Substitutions in a minibinder for a family 43 glycosylhydrolase

The starting design is a 70-residue minibinder with three helices, and it has no reliably predicted position on its target, a family 43 glycosylhydrolase from Bacteroidota. All structures and binding effects here are inferred by computation, not observed.

Target, possibly one domain of the protein: MAQQNGTYFMFCTGPGIAVWSSKDRKNWRPEKPIFAAAPQWATKAVPGFTRNHIWAPDISFHNGVYYLFYSISAFGKNTSCIGLATNKTLDPRAKDFKWVDQGMVVQSVPGRDMWNAIDPNLIRDEAGTPWLSFGSFWDGIKLVQLRPDLQAPAQPEQWRTLARRPRNPS

Starting binder: SSRDILRELLDELEKREELIVREGDDGFVGLSDIIEYVRRVSNEDEDEETRARLIKIVGKILNYFAFGDI

Structure prediction before any mutation:
Amino acid sequence: MAQQNGTYFMFCTGPGIAVWSSKDRKNWRPEKPIFAAAPQWATKAVPGFTRNHIWAPDISFHNGVYYLFYSISAFGKNTSCIGLATNKTLDPRAKDFKWVDQGMVVQSVPGRDMWNAIDPNLIRDEAGTPWLSFGSFWDGIKLVQLRPDLQAPAQPEQWRTLARRPRNPS
Amino acid sequence: SSRDILRELLDELEKREELIVREGDDGFVGLSDIIEYVRRVSNEDEDEETRARLIKIVGKILNYFAFGDI
């Protein structure tokens, strides 16, 4: 949930990412979804993706920009992507209101990867370094360092496993 | 409050310290850094959004460990 100028906004799993607004957190009105149609890059990257059904959005605000991480997934597989969209305001009546799809940030591919690129959550460490958490019961919960602009993993890549089932030595 | 919720979640995570991996183990690298940050934020004047974000991450980790206990 995010707040701007006394208005609260919720971003929910659904077609195009469902958006709700409220002035009191009790009475909610529907807003236009983030995406009227599925991002074209996402339908190519995740062939099983259908119905513009986009998962588990995570909203944050940093240096005058709203960052919305979202999941594109094929049901029952770890064929998934985490994408990023940005906007300078959440008010749909503002002149500068525009969701800009920044595209793919992280991708999991069956056969290549054992983990699943879904359920993103942004966190900053004490130094202000941005990290993206994601994952599921597939090969565990991961943490990847992002570039300062949040649009891609840092180079060189810095990955951490936050949770994974222990494996016995063979 | 979010502060109280975060403290409760941190307490639950610390009860599972046998699952906390120190530097040099591939399973849980970075978790102790998250725990230290969560402890500071739960005791300091941070904004509600920062706490809500940490609640989501800690909840995700605890939920994963709950499945591992079965």

Each mutant is compared with the parent, the best design so far. Residues belong to the binder unless identified as the target's.

Is a mutant with glutamate in place of Phe28, phenylalanine in place of Tyr37 and threonine in place of Lys60 going to bind the target worse? Prediction: No, about equally. The substitutions lie in a loop, helix 2 and helix 3, respectively. Neither design docks convincingly, so there are no contacts to compare, and the parent stays.

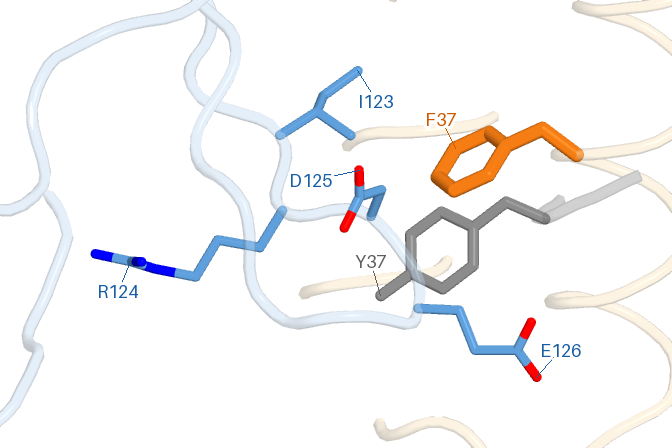
Phenylalanine (new side chain, orange) in place of Tyr37 (old, gray), with the target's Ile123, Arg124, Asp125 and Glu126 (blue). Here and below, any dashes link polar atoms that lie close in one sampled model; the description keeps to bonds found in a majority of the models.

Is tyrosine in place of Phe28, with alanine in place of Ile34, favourable or unfavourable for binding? Prediction: Favourable. A defined pose appears, with Tyr28 in the loop grazing the target's Arg164 and Ala34 in helix 2 resting against the target's Leu162. A small side chain may let the helix approach more closely, though either substitution could be responsible. This mutant becomes the parent.

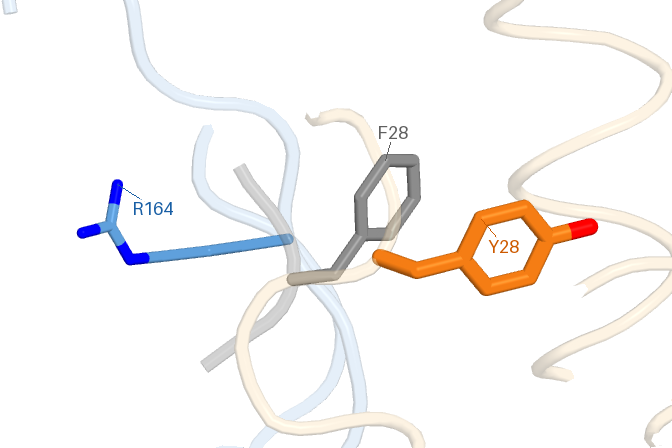
Tyrosine in place of Phe28 by the target's Arg164, with the old binder laid onto the new pose.

Do alanine in place of Val21 and isoleucine in place of Asp33 improve binding? Prediction: No, they make it worse. Neither Val21 in helix 1 nor Asp33 in helix 2 touches the target consistently, yet the mutant's placement becomes uncertain. The contacts do not explain this, and the parent is kept.

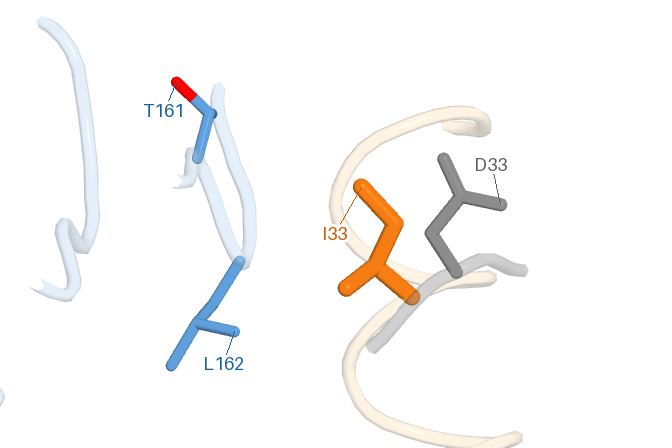
Isoleucine in place of Asp33, laid onto the parent's pose, with the target's Thr161 and Leu162.

Do tryptophan in place of Asp26 and methionine in place of Tyr37 disrupt association with the target? Prediction: No, association is about the same. Loop position 26 gives up its contact with the target's Pro166, while position 37 moves from the target's Leu143 to its Leu162. Arg40 trades a salt bridge with the target's Glu126 for a hydrogen bond to the backbone of its Arg124. Gains and losses seem to cancel, and the parent stays.

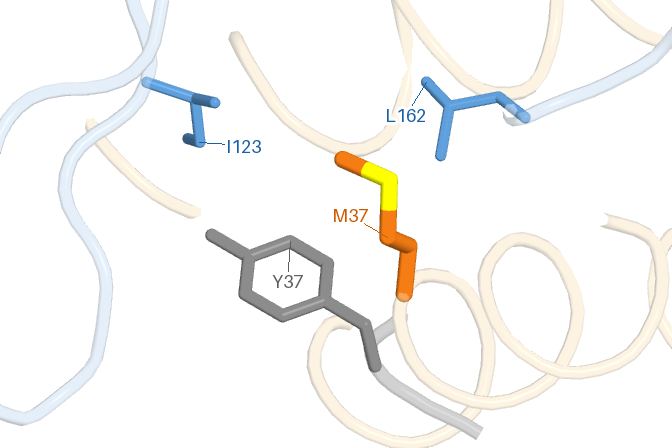
Methionine in place of Tyr37 by the target's Ile123 and Leu162, with the old binder laid onto the new pose.

Is a mutant with lysine in place of Gly30 and methionine in place of Leu31 going to bind worse? Prediction: Yes, worse. In the parent both loop residues brush the target's Leu162, and Gly30 also skims its Thr161. The mutant has no dependable pose and is dropped. A long lysine may crowd this approach, but its effect cannot be separated from methionine's.

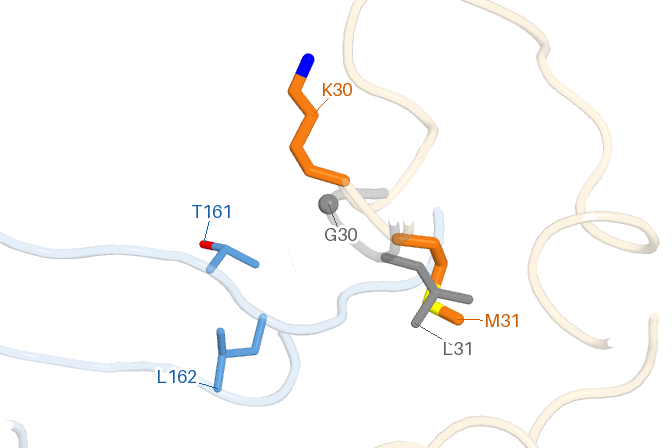
Lysine and methionine in place of Gly30 and Leu31, with the target's Thr161 and Leu162.

State whether isoleucine in place of Gly27, threonine in place of Val29 and proline in place of Ile57 are together favourable or unfavourable for binding. Prediction: Strongly unfavourable. In the parent, Gly27 skims the target's Arg164–Pro166 loop, Val29 hydrogen-bonds backbone to backbone with the target's Arg164, and Ile57 lies against the target's Ile123 and Ser133. The mutant no longer docks clearly and is discarded. Proline could kink helix 3, and isoleucine could crowd the loop.

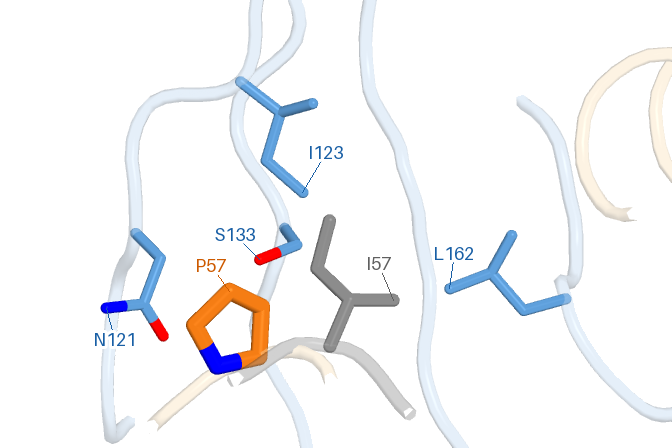
Proline in place of Ile57, with the target's Asn121, Ile123, Ser133 and Leu162.

Do tyrosine in place of Arg53, glutamine in place of Lys60 and phenylalanine in place of Tyr64 improve binding? Prediction: No, they make it far worse. All sit in helix 3. Arg53 forms a salt bridge with the target's Asp58, Lys60 hydrogen-bonds to the backbone of the target's Asp119, and Tyr64 nestles by the target's Phe137 and Ile141 while bonding to its Arg165 backbone. Removing the positive charges and the hydroxyl together plausibly explains why the pose dissolves. The parent stands.

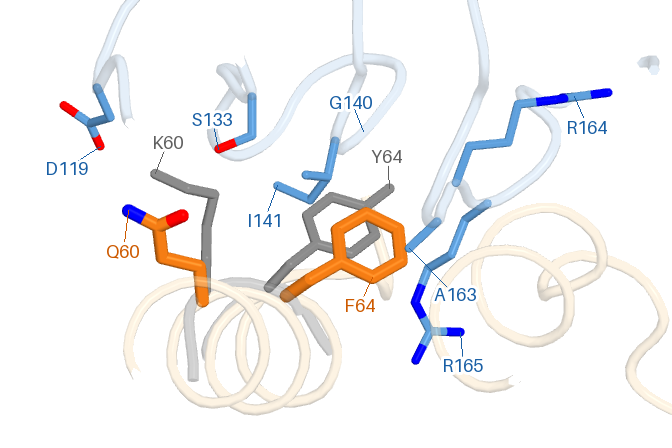
Phenylalanine in place of Tyr64 and glutamine in place of Lys60, laid onto the parent's pose, with target residues including Asp119, Ile141 and Arg165.

Does histidine in place of Arg40 disrupt association? Prediction: Yes, association is disrupted. Arg40 reaches from helix 2 to form a salt bridge with the target's Glu126. Histidine is shorter and mostly uncharged, so it probably cannot replace that link. Docking becomes uncertain, and arginine stays.

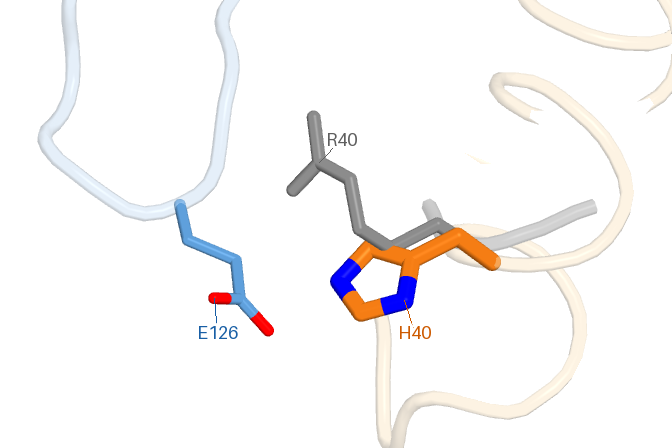
Histidine in place of Arg40, with the target's Glu126.

Is a mutant with lysine in place of Ile57 going to bind worse? Prediction: Yes, far worse. Ile57 rests on the target's Ile123 and Ser133, a largely nonpolar patch of strand where burying a charge is likely costly. The mutant finds no settled position and is set aside.

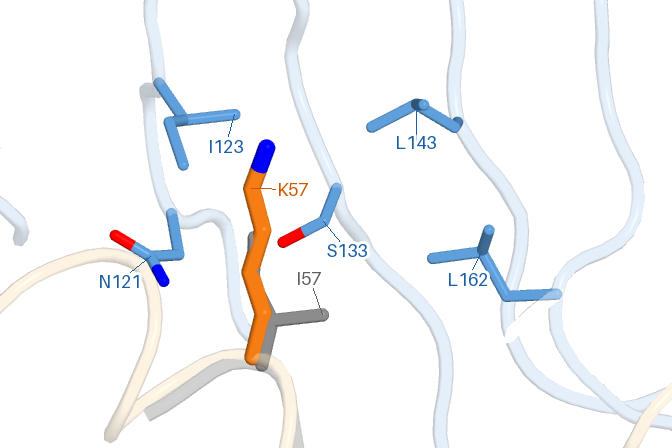
Lysine in place of Ile57, laid onto the parent's pose, with target residues including Ile123, Ser133 and Leu162.

Taken together, are serine in place of Gly30, phenylalanine in place of Tyr37 and phenylalanine in place of Ile70 favourable or unfavourable for binding? Prediction: Strongly favourable. Where Tyr37 meets the target's Leu143, Phe37 also reaches its Ile123 and Trp131, a hydrophobic patch that may suit a ring without a hydroxyl. Ser30 only grazes the target's Leu162, and position 70 still has no lasting contact. Tyr28, Val29 and Leu31 gain packing against the target's Arg165, Thr161 and Ala163, respectively. Phe37 is a plausible contributor, but it is not tested alone, and the first mutant carried it without benefit. All three substitutions pass into the new parent.

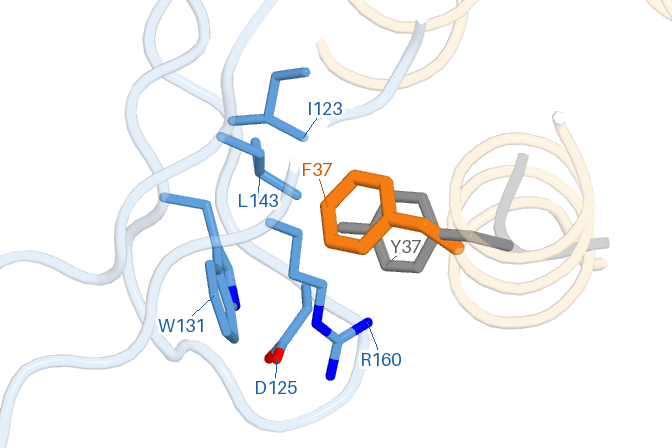
Phenylalanine in place of Tyr37, with target residues including Ile123, Trp131 and Leu143.

Does leucine in place of Ile57 improve binding? Prediction: Yes. Leucine keeps contact with the target's Ile123 and Leu162 but leaves its Ser133. Nearby, Lys60 exchanges a hydrogen bond to the backbone of the target's Asp119 for one to its Ser136. Leucine favours helices more than isoleucine does, and its shape may seat helix 3 better. This mutant becomes the parent.

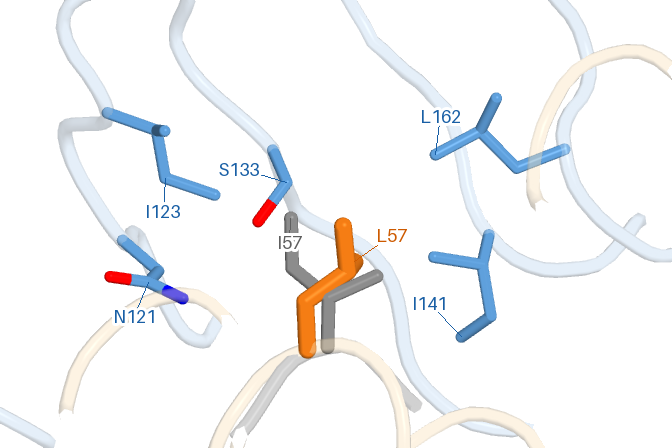
Leucine in place of Ile57, with target residues including Ile123, Ser133 and Leu162.

Do glutamate in place of Val29, phenylalanine in place of Leu31 and phenylalanine in place of Ala34 disrupt association? Prediction: Yes, severely. Position 29 loses its backbone hydrogen bond to the target's Arg164, and position 31 leaves the target's Ala163. Phe34 still meets the target's Leu162, but the pose shifts, separating Tyr28 from the target's Arg165 and Pro166, and Phe37 from its Trp131. The added bulk may pry the loop away. The parent is retained.

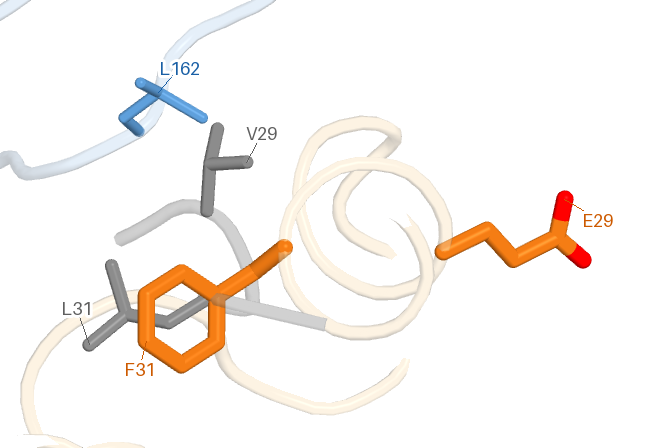
Glutamate and phenylalanine in place of Val29 and Leu31 by the target's Leu162, with the old binder laid onto the new pose.

Is a mutant with lysine in place of Arg40, isoleucine in place of Arg53 and methionine in place of Leu57 going to bind worse? Prediction: Yes, far worse. With no clear pose, the parent's contacts from these positions to the target's Glu126, Asp58 and Ile123 cannot be traced. Isoleucine is the likeliest cause, since it can supply neither Arg53's salt bridge nor its side-chain hydrogen bonds, but the milder substitutions may contribute. None is kept.

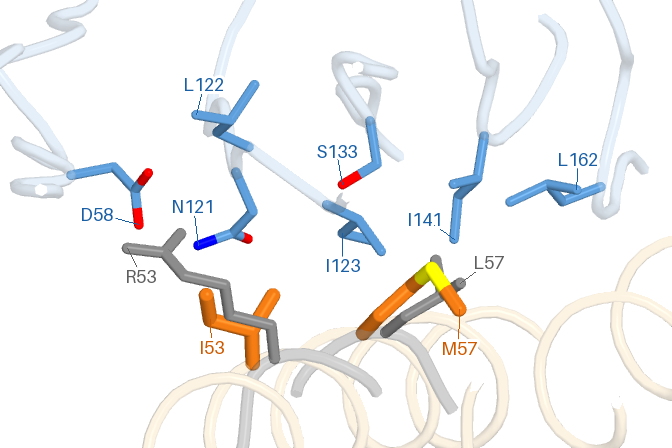
Isoleucine and methionine in place of Arg53 and Leu57, with target residues including Asp58, Asn121, Ile123 and Leu162.

Is alanine in place of Gly27, with tyrosine in place of Ala34, favourable or unfavourable for binding? Prediction: Strongly unfavourable. Position 27 loses its light touch on the target's Arg164–Pro166 loop. Tyr34 still lies against the target's Leu162, but Tyr28's packing and Val29's backbone bond to that loop disappear. Either a large ring at 34 or the loss of glycine's flexibility could displace them. The parent stays.

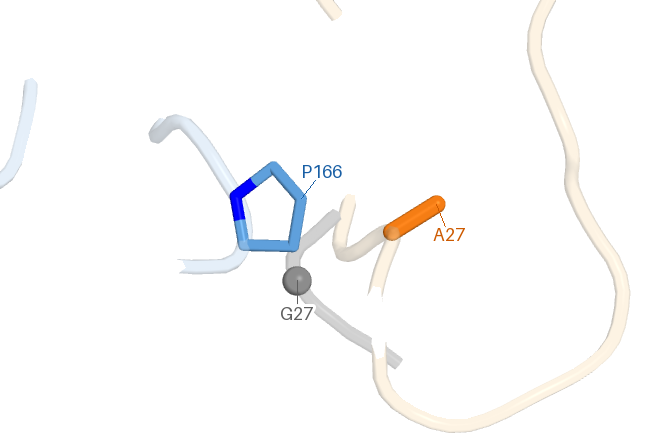
Alanine in place of Gly27, with the target's Pro166.

Does alanine in place of Leu31 improve binding? Prediction: No, it makes binding worse. Leucine reaches the target's Ala163, whereas alanine merely brushes its Leu162, and Lys60 loses its hold on the target's Ser136. The shorter side chain probably leaves a gap in the hydrophobic packing, so leucine is kept.

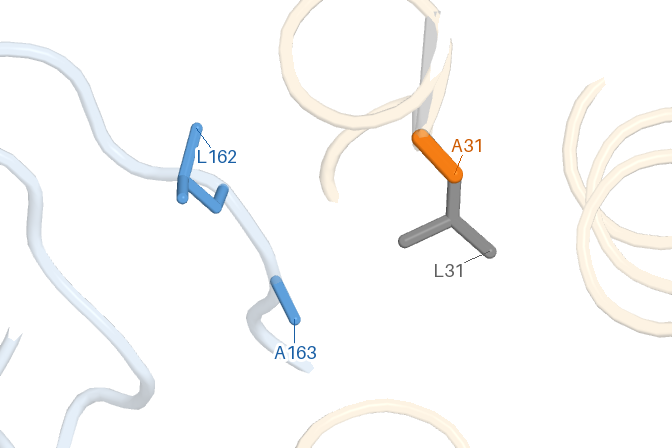
Alanine in place of Leu31, with the target's Leu162 and Ala163.

Do tyrosine in place of Leu57 and serine in place of Lys60 disrupt association? Prediction: Yes, severely. Tyrosine may be too large for leucine's place against the target's Ile123 and Leu162, while serine cannot reproduce Lys60's salt bridge with the target's Asp119. Either could explain why the mutant cannot be placed reliably. It is discarded.

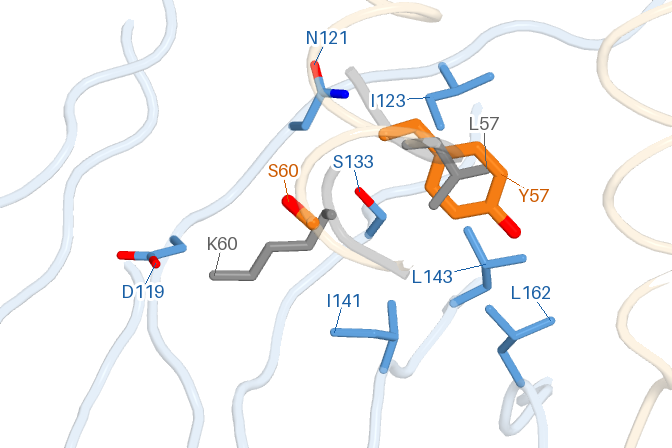
Tyrosine and serine in place of Leu57 and Lys60, with target residues including Asp119, Ile123, Ile141 and Leu162.

Is a mutant with phenylalanine in place of Val41 going to bind worse? Prediction: Yes, worse. Both side chains lean from helix 2 against the target's Asp125, so the larger ring finds no new partner, and Lys60 loses contact with the target's Ser136. The bulk may nudge the binder, though the contacts do not show how. Valine stays.

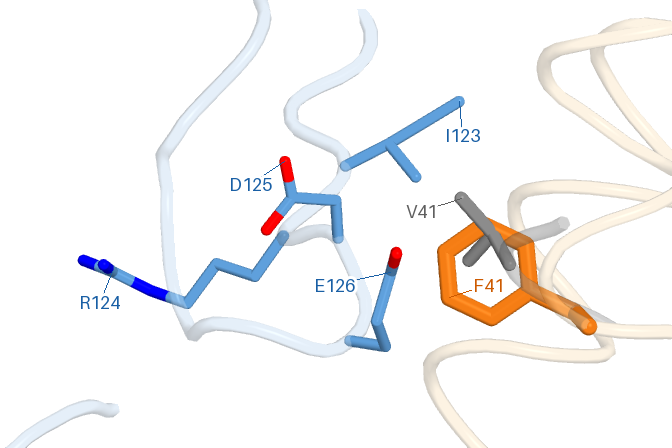
Phenylalanine in place of Val41, with the target's Ile123, Arg124, Asp125 and Glu126.

State whether arginine in place of Ala34 is favourable or unfavourable for binding. Prediction: Unfavourable. Arginine keeps contact with the target's Leu162 and adds a hydrogen bond to its backbone, but Tyr28's packing and Val29's backbone bond to the target's Arg164–Pro166 loop are lost. Tyr28 also comes away in the Phe34 and Tyr34 mutants, suggesting that bulk here displaces the binder's loop. Alanine is kept.

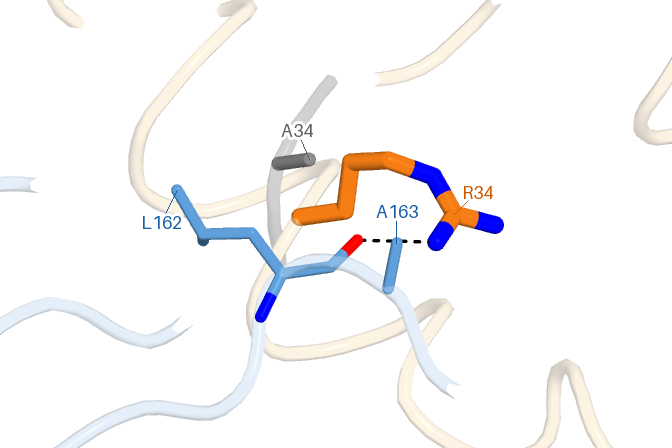
Arginine in place of Ala34, with the target's Leu162 and Ala163.

Do glutamine in place of Arg40 and glutamate in place of Arg53 improve binding? Prediction: No, they make it far worse. Gln40 only grazes the target's Glu126, with no salt bridge. Glu53 still hydrogen-bonds to the target's Asn121, but it sets a negative charge beside the target's Asp58 and lacks arginine's bonds to the backbone of the target's Ile59 and Leu122. Lys60 also loses its salt bridge. Poor charge matching is the likely cause, and the parent stays.

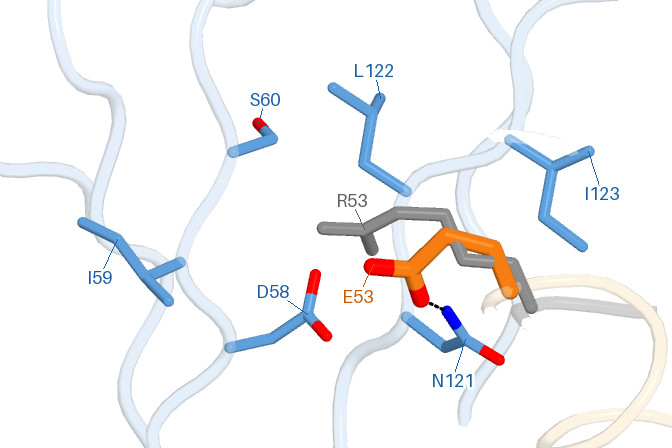
Glutamate in place of Arg53, with target residues including Asp58, Ile59, Asn121 and Leu122.

The best design is therefore the Leu57 mutant, which also carries Tyr28, Ser30, Ala34, Phe37 and Phe70. It has a confidently modelled interface and is predicted to bind far better than the start.

Final binder: SSRDILRELLDELEKREELIVREGDDGYVSLSDAIEFVRRVSNEDEDEETRARLIKLVGKILNYFAFGDF

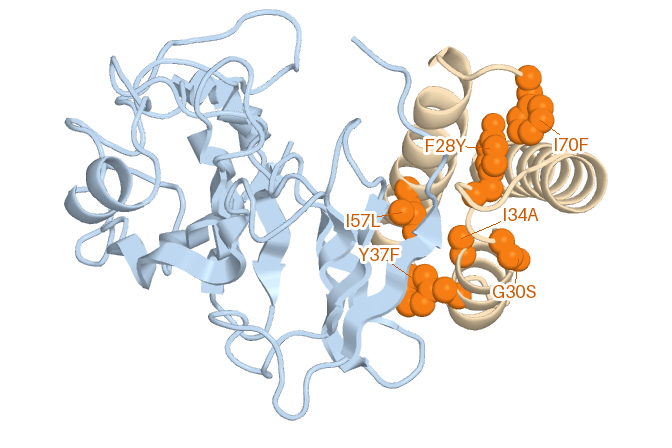
The final complex, with the target pale blue, the binder pale orange and side chains that differ from the start as orange spheres.

The predictions favour a hydrophobic centre of well-matched size: leucine at 57 against the target's Ile123 and Leu162, phenylalanine at 37 against its Ile123, Trp131 and Leu143, and leucine at 31 against its Ala163. Leu54, Ile61 and Phe65 extend this surface, though they are untested.

Around that centre, the predictions favour positive charges facing the target's acids: Arg40 for its Glu126, Arg53 and the untested Lys56 for its Asp58, and Lys60 for its Asp119. The target's Arg164–Pro166 loop is held by Tyr28, the backbone of Val29 and Tyr64, with a small alanine at 34 apparently allowing a close approach.

Single substitutions are predicted to weaken binding when they add bulk at 34 or 41, shrink Leu31, put lysine at 57 or put histidine at 40. Replacing Gly27, Val29, Arg53, Lys60 or Tyr64 also looks risky, although that evidence comes only from combined substitutions.